# Recognising a strand edge on a Pigmentiphaga OB-fold protein

A tryptophan lies on an exposed strand of the target, a Zn-ribbon domain-containing OB-fold protein from Pigmentiphaga. Valines and arginines follow it along the strand, and a largely hydrophobic sheet face lies alongside. An 83-residue minibinder is modelled against this site. All structures and binding outcomes here come from computation, not measurement.

Target sequence: MKYLAPDPHGIAAEHWRAAAEGRLALPYCMACAAFHWPPRAACPRCGGRPGWRDAGGEGRLAAWSVVRRPVHPALRDEAPYAVGLVELDEGVRLFTHVAAADPGALRAGMRLRCEMRATLDPAIHVPVFIVEGS

Starting binder: MSELEKYQKELVKRFAREVKEKAKSPDEIVKLTFRFELDGKEGESEFYIDPALSAKDLFRLFKGTYEVSTGKYLSDSFEKYFN

Here is the predicted structure of the unmutated complex.
Amino acid sequence: MKYLAPDPHGIAAEHWRAAAEGRLALPYCMACAAFHWPPRAACPRCGGRPGWRDAGGEGRLAAWSVVRRPVHPALRDEAPYAVGLVELDEGVRLFTHVAAADPGALRAGMRLRCEMRATLDPAIHVPVFIVEGS
Amino acid sequence: MSELEKYQKELVKRFAREVKEKAKSPDEIVKLTFRFELDGKEGESEFYIDPALSAKDLFRLFKGTYEVSTGKYLSDSFEKYFN
């Protein structure tokens, strides 16, 4: 499966740097003891300055989509492929890639585990959530 | 608001309405098919969502799906109009 490279700069830079090292770094507010997403200059709960903390990379599928006919020419032969909203065990919800041998078999609540995969730019990696036992 | 942003907003509203109409229970996953044309090429994606999905999460799912299909980034500027 080929993955398009995100822009690795800006407020999410630590997320992408960590992904290249195999880590799922997310914004974390020490005062609230909670993760949030997307990265923000201020914690969405308390307004304090967030830091970054590694999450465990395990969660459950909340909602998803299957791209049947991609428009981007580099992905024309990769369909069907899935993306989704994953509720992490830490209580934060991410939009991310979902890898399954059969996207048609995806179901809400499926247990997923994160791994990092290189994009079409080999210096840039993205989280990919895989159905456990696959 | 750009034409793309207007289209995206209407799509999210349509999906939210259709999920509520099709779901037989609050927990039922509903499949909705989105077809579009960009630069003379047809795109097609299937969305699997239930009535409990917030408008904000639906927006994020649509935005991310569009971006991984097209390679085109969508603005977050109107995310504030979804709860």
């Amino acid at each position: 499966m080929k993955y398009l490279a995100p822009d690795p700069h800006g407020i999410a830079a630590e997320h992408w740097r960590a992904a290249a090292e195999g880590r799922l770094a997310l914004p974390y507010c020490m005062a609230c003891a909670a993760f949030h997403w997307p990265p923000r200059a201020a914690c969405p709960r308390c307004g304090g300055r967030p830091g970054w903390r590694d999450a465990g990379g395990e969660g459950r599928l909340a909602a998803w989509s299957v791209v049947r006919r991609p428009v981007h020419p580099a992905l024309r032969d990769e369909a069907p492929y899935a993306v989704g909203l994953v509720e992490l065990d830490e209580g934060v919800r991410l939009f991310t890639h979902v890898a399954a041998a059969d996207p048609g078999a995806l179901r809400a609540g499926m247990r997923l585990r994160c791994e990092m995969r290189a994009t079409l730019d080999p210096a840039i990696h993205v989280p990919v959530f895989i159905v456990e036992g696959s | 608001m750009s034409e793309l942003e207007k289209y995206q907003k209407e799509l999210v509203k349509r999906f939210a309405r259709e999920v509520k109409e099709k779901a037989k229970s609050p927990d039922e996953i509903v499949k909705l098919t989105f077809r579009f044309e960009l630069d003379g090429k047809e795109g097609e994606s299937e969305f699997y969502i239930d009535p409990a999905l917030s408008a904000k999460d639906l927006f994020r799912l649509f935005k991310g799906t569009y971006e991984v299909s097209t390679g085109k980034y969508l603005s977050d500027s109107f995310e504030k109009y979804f709860n």

The binder's strand 2 pairs with the target's backbone between Trp64 and Arg69, while its helix 2 covers the sheet face around target Leu85 and Phe95. Each variant carries replacements in the binder and is compared with the baseline, the best design so far.

## The paired strand and its surroundings

The variant p.Asp50Ser scores above the starting design and becomes the baseline. Neither side chain keeps a contact with the target from this loop. Elsewhere, binder Leu53 reaches target Leu85 and binder Ser69 reaches target Val67, while binder Arg60 loses its hydrogen bond to target Trp37 and moves away from the like-charged target Arg40. The benefit may be indirect, perhaps through the shape of the loop.

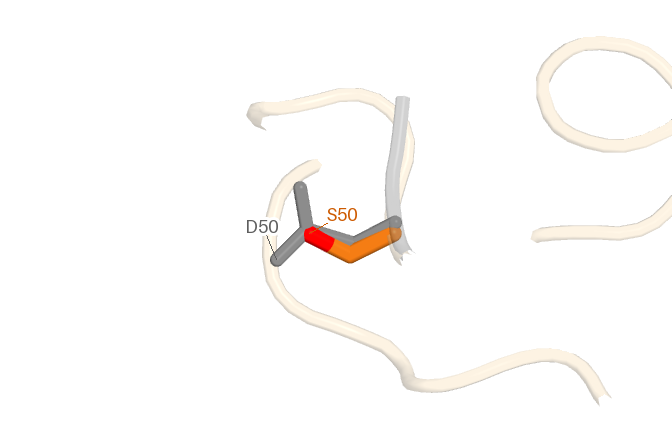
The p.Asp50Ser site has no target residue near enough to draw; close-ups show old side chains gray, new ones orange and target residues blue. Here and below, any dashes link polar atoms that lie close in one sampled model; the discussion ignores those that don't recur across predictions.

With p.Lys41Val, the design scores level with the baseline. Valine keeps the lysine's contact with target Val71 and removes a positive charge near target Arg76, but binder Arg60 returns to the vicinity of target Trp37 and Arg40. The exchange brings no net gain, and Lys41 stays.

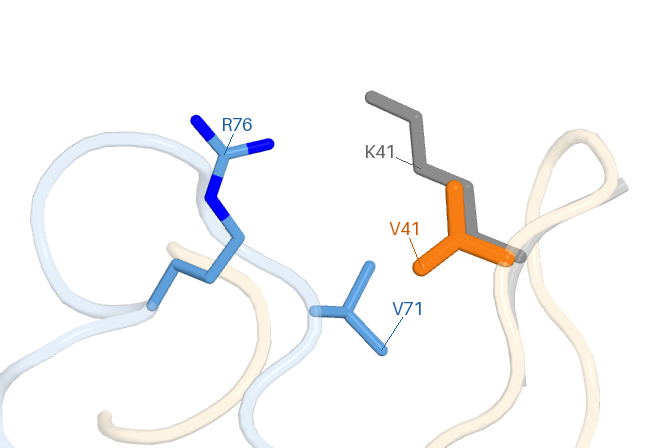
The p.Lys41Val replacement beside target Val71 and Arg76.

Combining p.Leu61Met + p.Ser69Phe + p.Asn83His gives a poorer predicted binder, which is set aside. Methionine still meets target Ala63, Trp64 and Phe95, but no longer Gly84 or Leu85. Phenylalanine keeps the backbone bond to target His72 but loses serine's hydrogen bonds to Val71, and binder Thr65 parts from target Ser65. Position 83 only grazes target Arg40 either way. A disturbed seating of helix 2 is plausible, though no single replacement can be blamed.

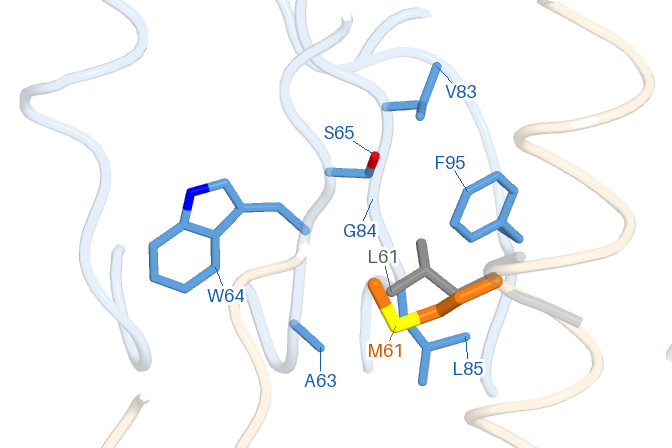
The p.Leu61Met replacement among target Ala63, Trp64, Gly84, Leu85 and Phe95.

The p.Gly43Ala variant scores about the same as the baseline. Both residues only brush target Arg69 and Val71, so the added methyl seems to fit without finding useful surface. Glycine is retained.

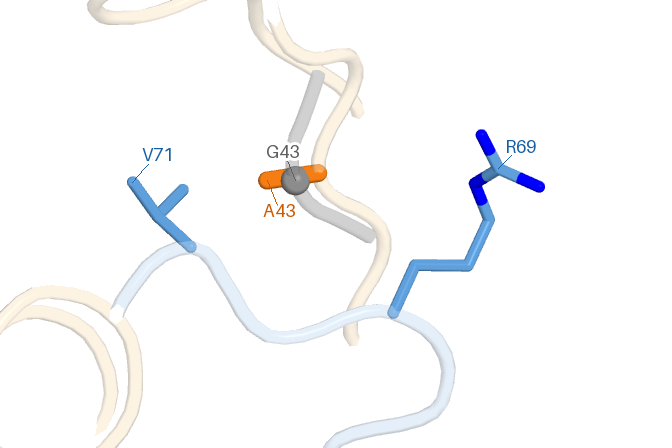
The p.Gly43Ala replacement near target Arg69 and Val71.

For p.Ala52Glu, predicted binding is essentially unchanged. This loop position makes no lasting target contact before or after, leaving the new carboxylate without a partner across the interface. It is not adopted.

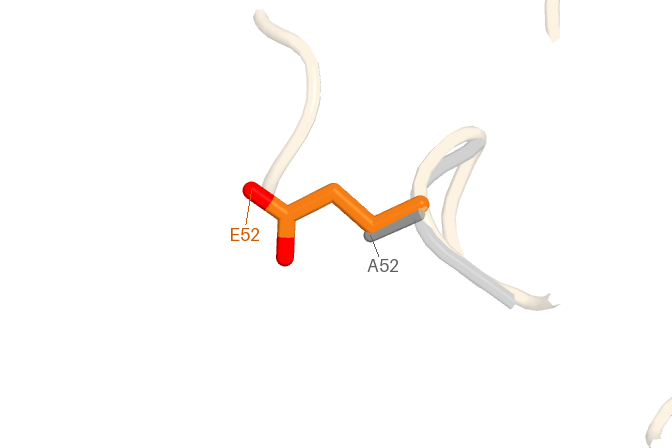
The p.Ala52Glu site, with no target residue in drawing range.

## The binder's helices

The variant p.Lys22Ala + p.Ala23Leu + p.Arg60Leu is a better predicted binder and takes over as the baseline. Positions 22 and 23, in helix 1, stay clear of the target. In helix 2, Arg60 gives up a hydrogen bond to the backbone of target Arg93, and leucine instead rests against target Pro38. Binder Lys56 gains a bond to the backbone of target Trp37, while some packing with target Ala63, Val66 and Leu85 lapses. Removing a positive charge near the target's arginines may help, but the helix 1 replacements could also contribute.

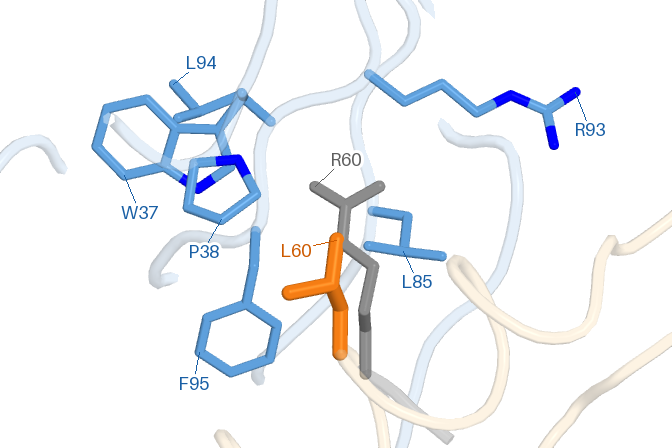
The p.Arg60Leu replacement with target Trp37, Pro38, Arg93 and Phe95.

## Around target Trp64

Introducing p.Ile29Arg leaves the design on a par with the baseline. Isoleucine lies against target Trp64 and Ala108. Arginine keeps Ala108 but trades the tryptophan for a hydrogen bond to the backbone of target Ala62. The trade appears even, and Ile29 remains.

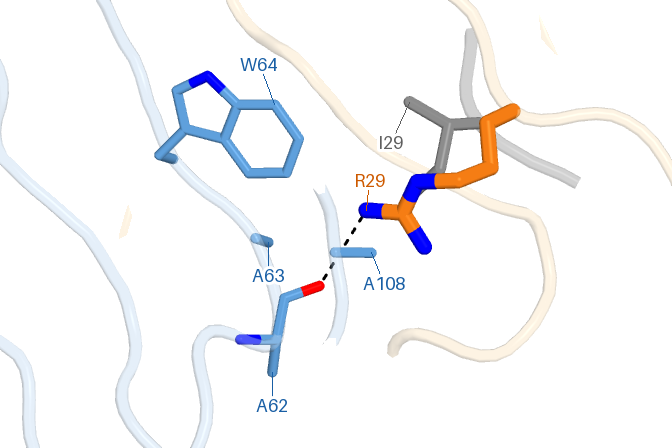
The p.Ile29Arg replacement near target Ala62, Trp64 and Ala108.

The combination p.Phe47Gly + p.Tyr48Ile + p.Gly64Phe scores far below the baseline and is dropped. Glycine loses the phenylalanine's packing against target Ser65, whereas Ile48 preserves both backbone pairing and side-chain contact with target Trp64. Binder position 64, which as glycine scarcely reaches target Phe95, now presses a ring against target Val83, Phe95 and Thr96. Binder Glu44 and Glu46 also stop packing against target Arg68. Glycine may weaken the strand, and the new ring may crowd the helix off its seat; the variant cannot separate these effects.

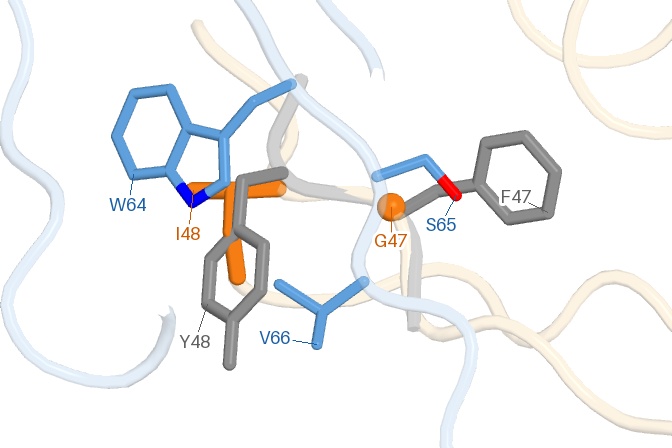
The p.Tyr48Ile and p.Phe47Gly replacements opposite target Trp64, Ser65 and Val66.

With p.Phe47Tyr, the design matches the baseline. The ring still covers target Ser65, and binder Thr65 picks up target Val83. The hydroxyl adds no hydrogen bond to the target, and the replacement is not kept.

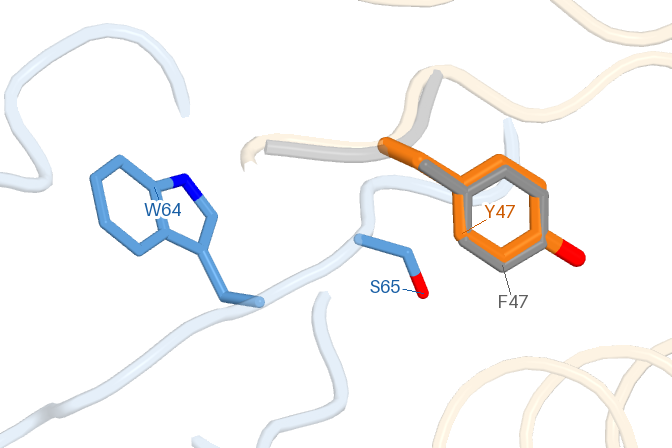
The p.Phe47Tyr replacement beside target Trp64 and Ser65.

The p.Ile29Leu variant also scores level. Leucine holds target Trp64 but loses Ala108, the reverse of arginine, suggesting that neither contact is indispensable. The baseline stands.

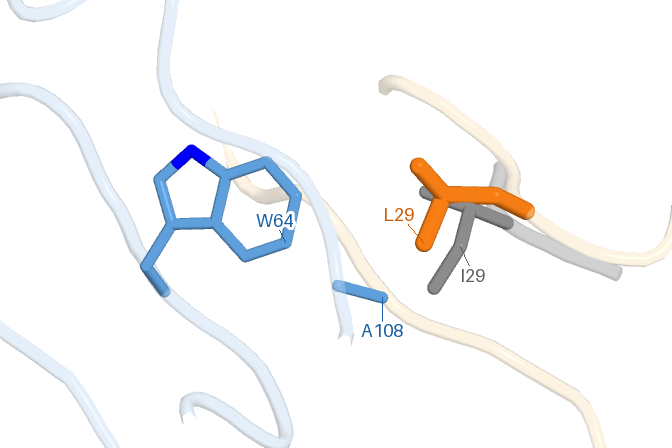
The p.Ile29Leu replacement with target Trp64 and Ala108.

On its own, p.Tyr48Ile makes no appreciable difference to predicted binding and is not carried forward. Isoleucine, well suited to strands, keeps the backbone pairing and packing with target Trp64, so an aromatic partner seems unnecessary. The earlier large drop therefore more likely stems from p.Phe47Gly, p.Gly64Phe or their combination.

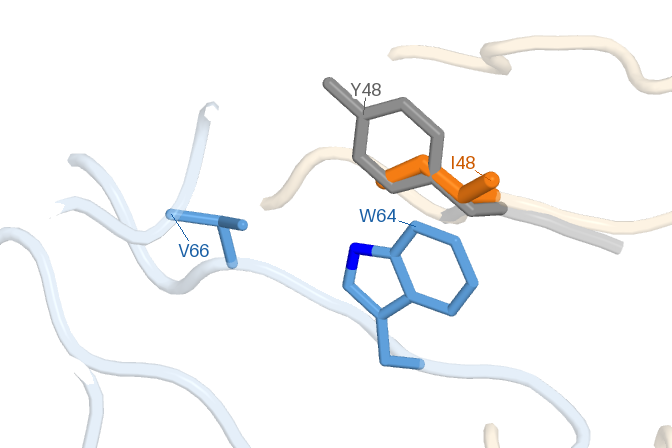
The p.Tyr48Ile replacement opposite target Trp64 and Val66.

## The target's arginines

The variant p.Glu44Leu + p.Glu46Arg + p.Tyr48Ile scores about even with the baseline, which is retained. Leu44 loses the salt bridge to target Arg69 but still lies along Arg68 and Arg69. Arg46 turns a salt bridge with target Arg68 into a meeting of like charges. All three positions keep their backbone hydrogen bonds, which suggests that strand pairing matters more here than charge.

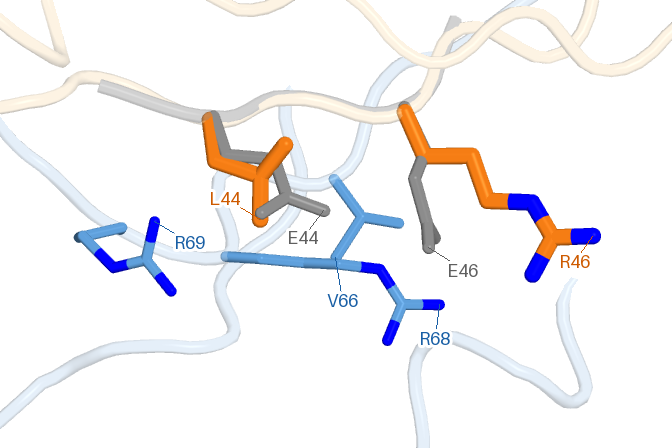
The p.Glu44Leu and p.Glu46Arg replacements facing target Val66, Arg68 and Arg69.

For p.Arg35His + p.Glu46Tyr + p.Glu79Asp, the prediction is again level, and none is kept. His35 removes a like charge near target Arg69. Tyr46 gives up the salt bridge but still lies against target Arg68 and pairs with Val66. Asp79 loses a marginal approach to target Arg40, and binder Leu60 leaves target Pro38. These small changes may cancel, or each may matter little.

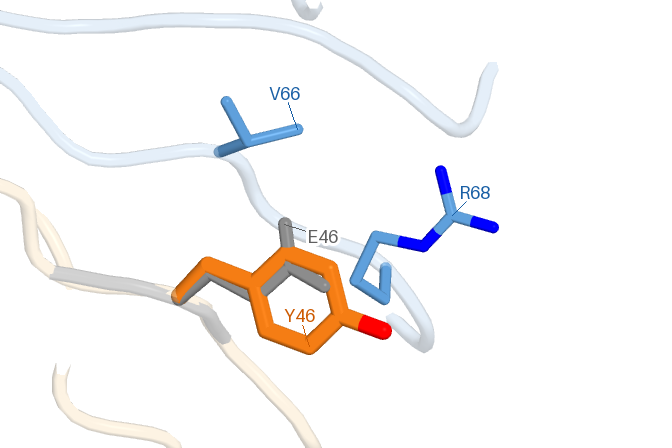
The p.Glu46Tyr replacement with target Val66 and Arg68.

Together, p.Asp57Asn + p.Leu60Ala + p.Glu79Gln score neither above nor below the baseline and are not adopted. Asn57 still touches target Leu85 but cannot form aspartate's salt bridge with target Arg93. Ala60 falls short of target Pro38, Gln79 has no lasting target contact, and binder Lys56 loses its bond to target Trp37. If position 60 contributed to the earlier gain, losing arginine probably mattered more than acquiring leucine.

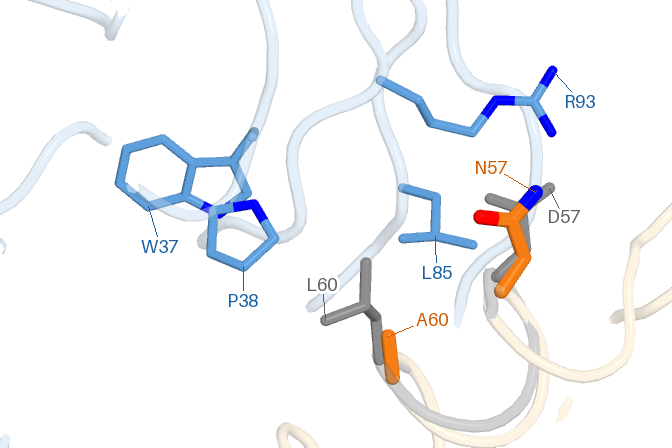
The p.Asp57Asn and p.Leu60Ala replacements near target Trp37, Pro38, Leu85 and Arg93.

## The strand edge and sheet face

The p.Phe47His variant is a comparable predicted binder. Its smaller ring stays against target Ser65 and adds a hydrogen bond to it, perhaps only repaying the cost of burying a polar group. Phenylalanine stays.

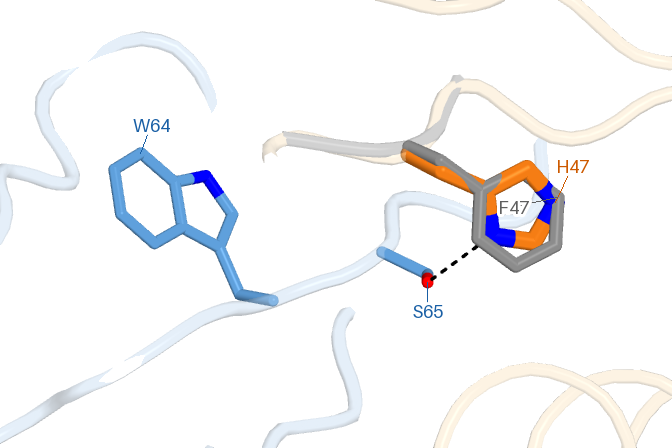
The p.Phe47His replacement beside target Trp64 and Ser65.

With p.Lys41Leu + p.Glu44Asp + p.Leu61Ile, the design scores level and the baseline holds. Leu41 meets target Val71 and removes the charge near Arg76. The shorter Asp44 keeps only the backbone pairing with target Arg68 and Arg69. Ile61 touches target Ala63 and Trp64 but leaves Gly84, Leu85 and Phe95. Reduced contact at position 61 can thus be tolerated, which casts some suspicion on p.Ser69Phe in the earlier methionine variant.

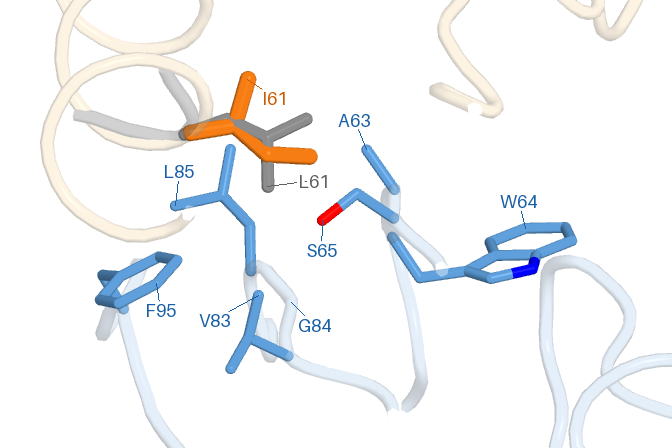
The p.Leu61Ile replacement among target Ala63, Trp64, Gly84, Leu85 and Phe95.

Alone, p.Glu44Gln scores much like the baseline and is not kept. Glutamine preserves the pairing and packing with target Arg68 and Arg69 and loses only the salt bridge. That bridge appears dispensable, as ion pairs often are when water competes for them.

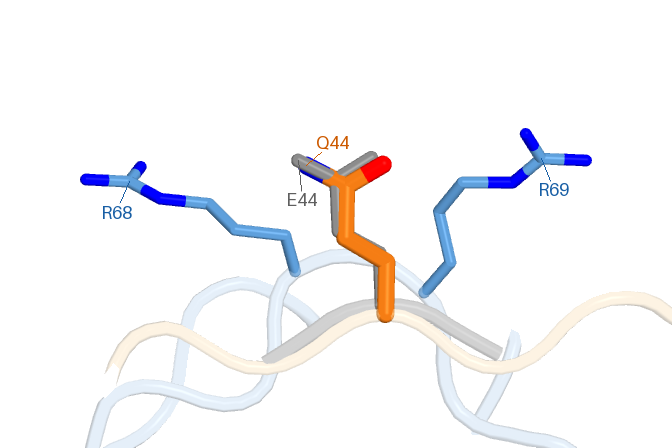
The p.Glu44Gln replacement facing target Arg68 and Arg69.

Predicted binding also holds steady with p.Val68Thr. Threonine, similar to valine in shape, keeps the backbone hydrogen bond to target Tyr81 and the contact with Val83, while its packing shifts from Tyr81 to target His97. The site seems to accept some polarity, and valine is retained.

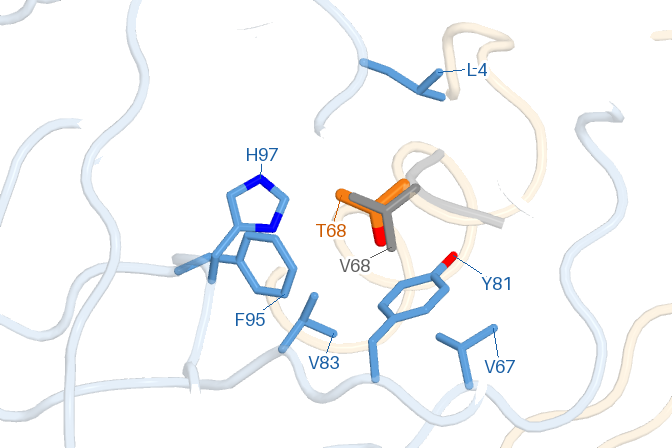
The p.Val68Thr replacement with target Tyr81, Val83 and His97.

## What the site asks of a binder

The best design overall carries p.Lys22Ala + p.Ala23Leu + p.Asp50Ser + p.Arg60Leu. It scores above the starting design, and its interface is predicted with confidence.

Final binder: MSELEKYQKELVKRFAREVKEALKSPDEIVKLTFRFELDGKEGESEFYISPALSAKDLFLLFKGTYEVSTGKYLSDSFEKYFN

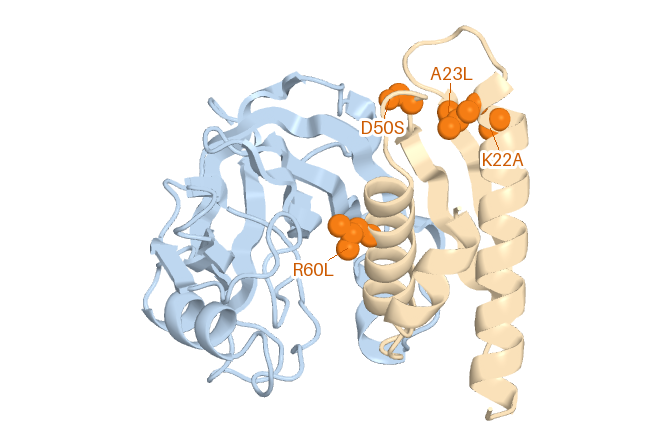
The final complex, with the target pale blue, the binder pale orange and side chains that differ from the start as orange spheres.

The predictions favor a binder that extends the target's sheet. Binder positions 44, 46 and 48 pair through their backbones with target Arg68 and Arg69, Val66, and Trp64, respectively. Their side chains have latitude: the salt bridges at 44 and 46 are optional, and isoleucine serves as well as tyrosine at 48. Position 47 accepts phenylalanine, tyrosine or histidine over target Ser65.

On helix 2, the favored pattern is a branched hydrophobic residue at 61, valine or threonine at 68, and serine at 69 bonding to the target's Val71–His72 loop. Leucine or alanine suits position 60, although the benefit of removing arginine is never isolated. Away from the contacts, serine is preferred to aspartate at 50.

The changes to avoid are glycine at 47 together with a bulky ring at 64 and, less strongly, the combination that puts methionine at 61 and phenylalanine at 69. Both warnings rest on variants with several replacements, so they point to likely hazards without settling which residue is responsible.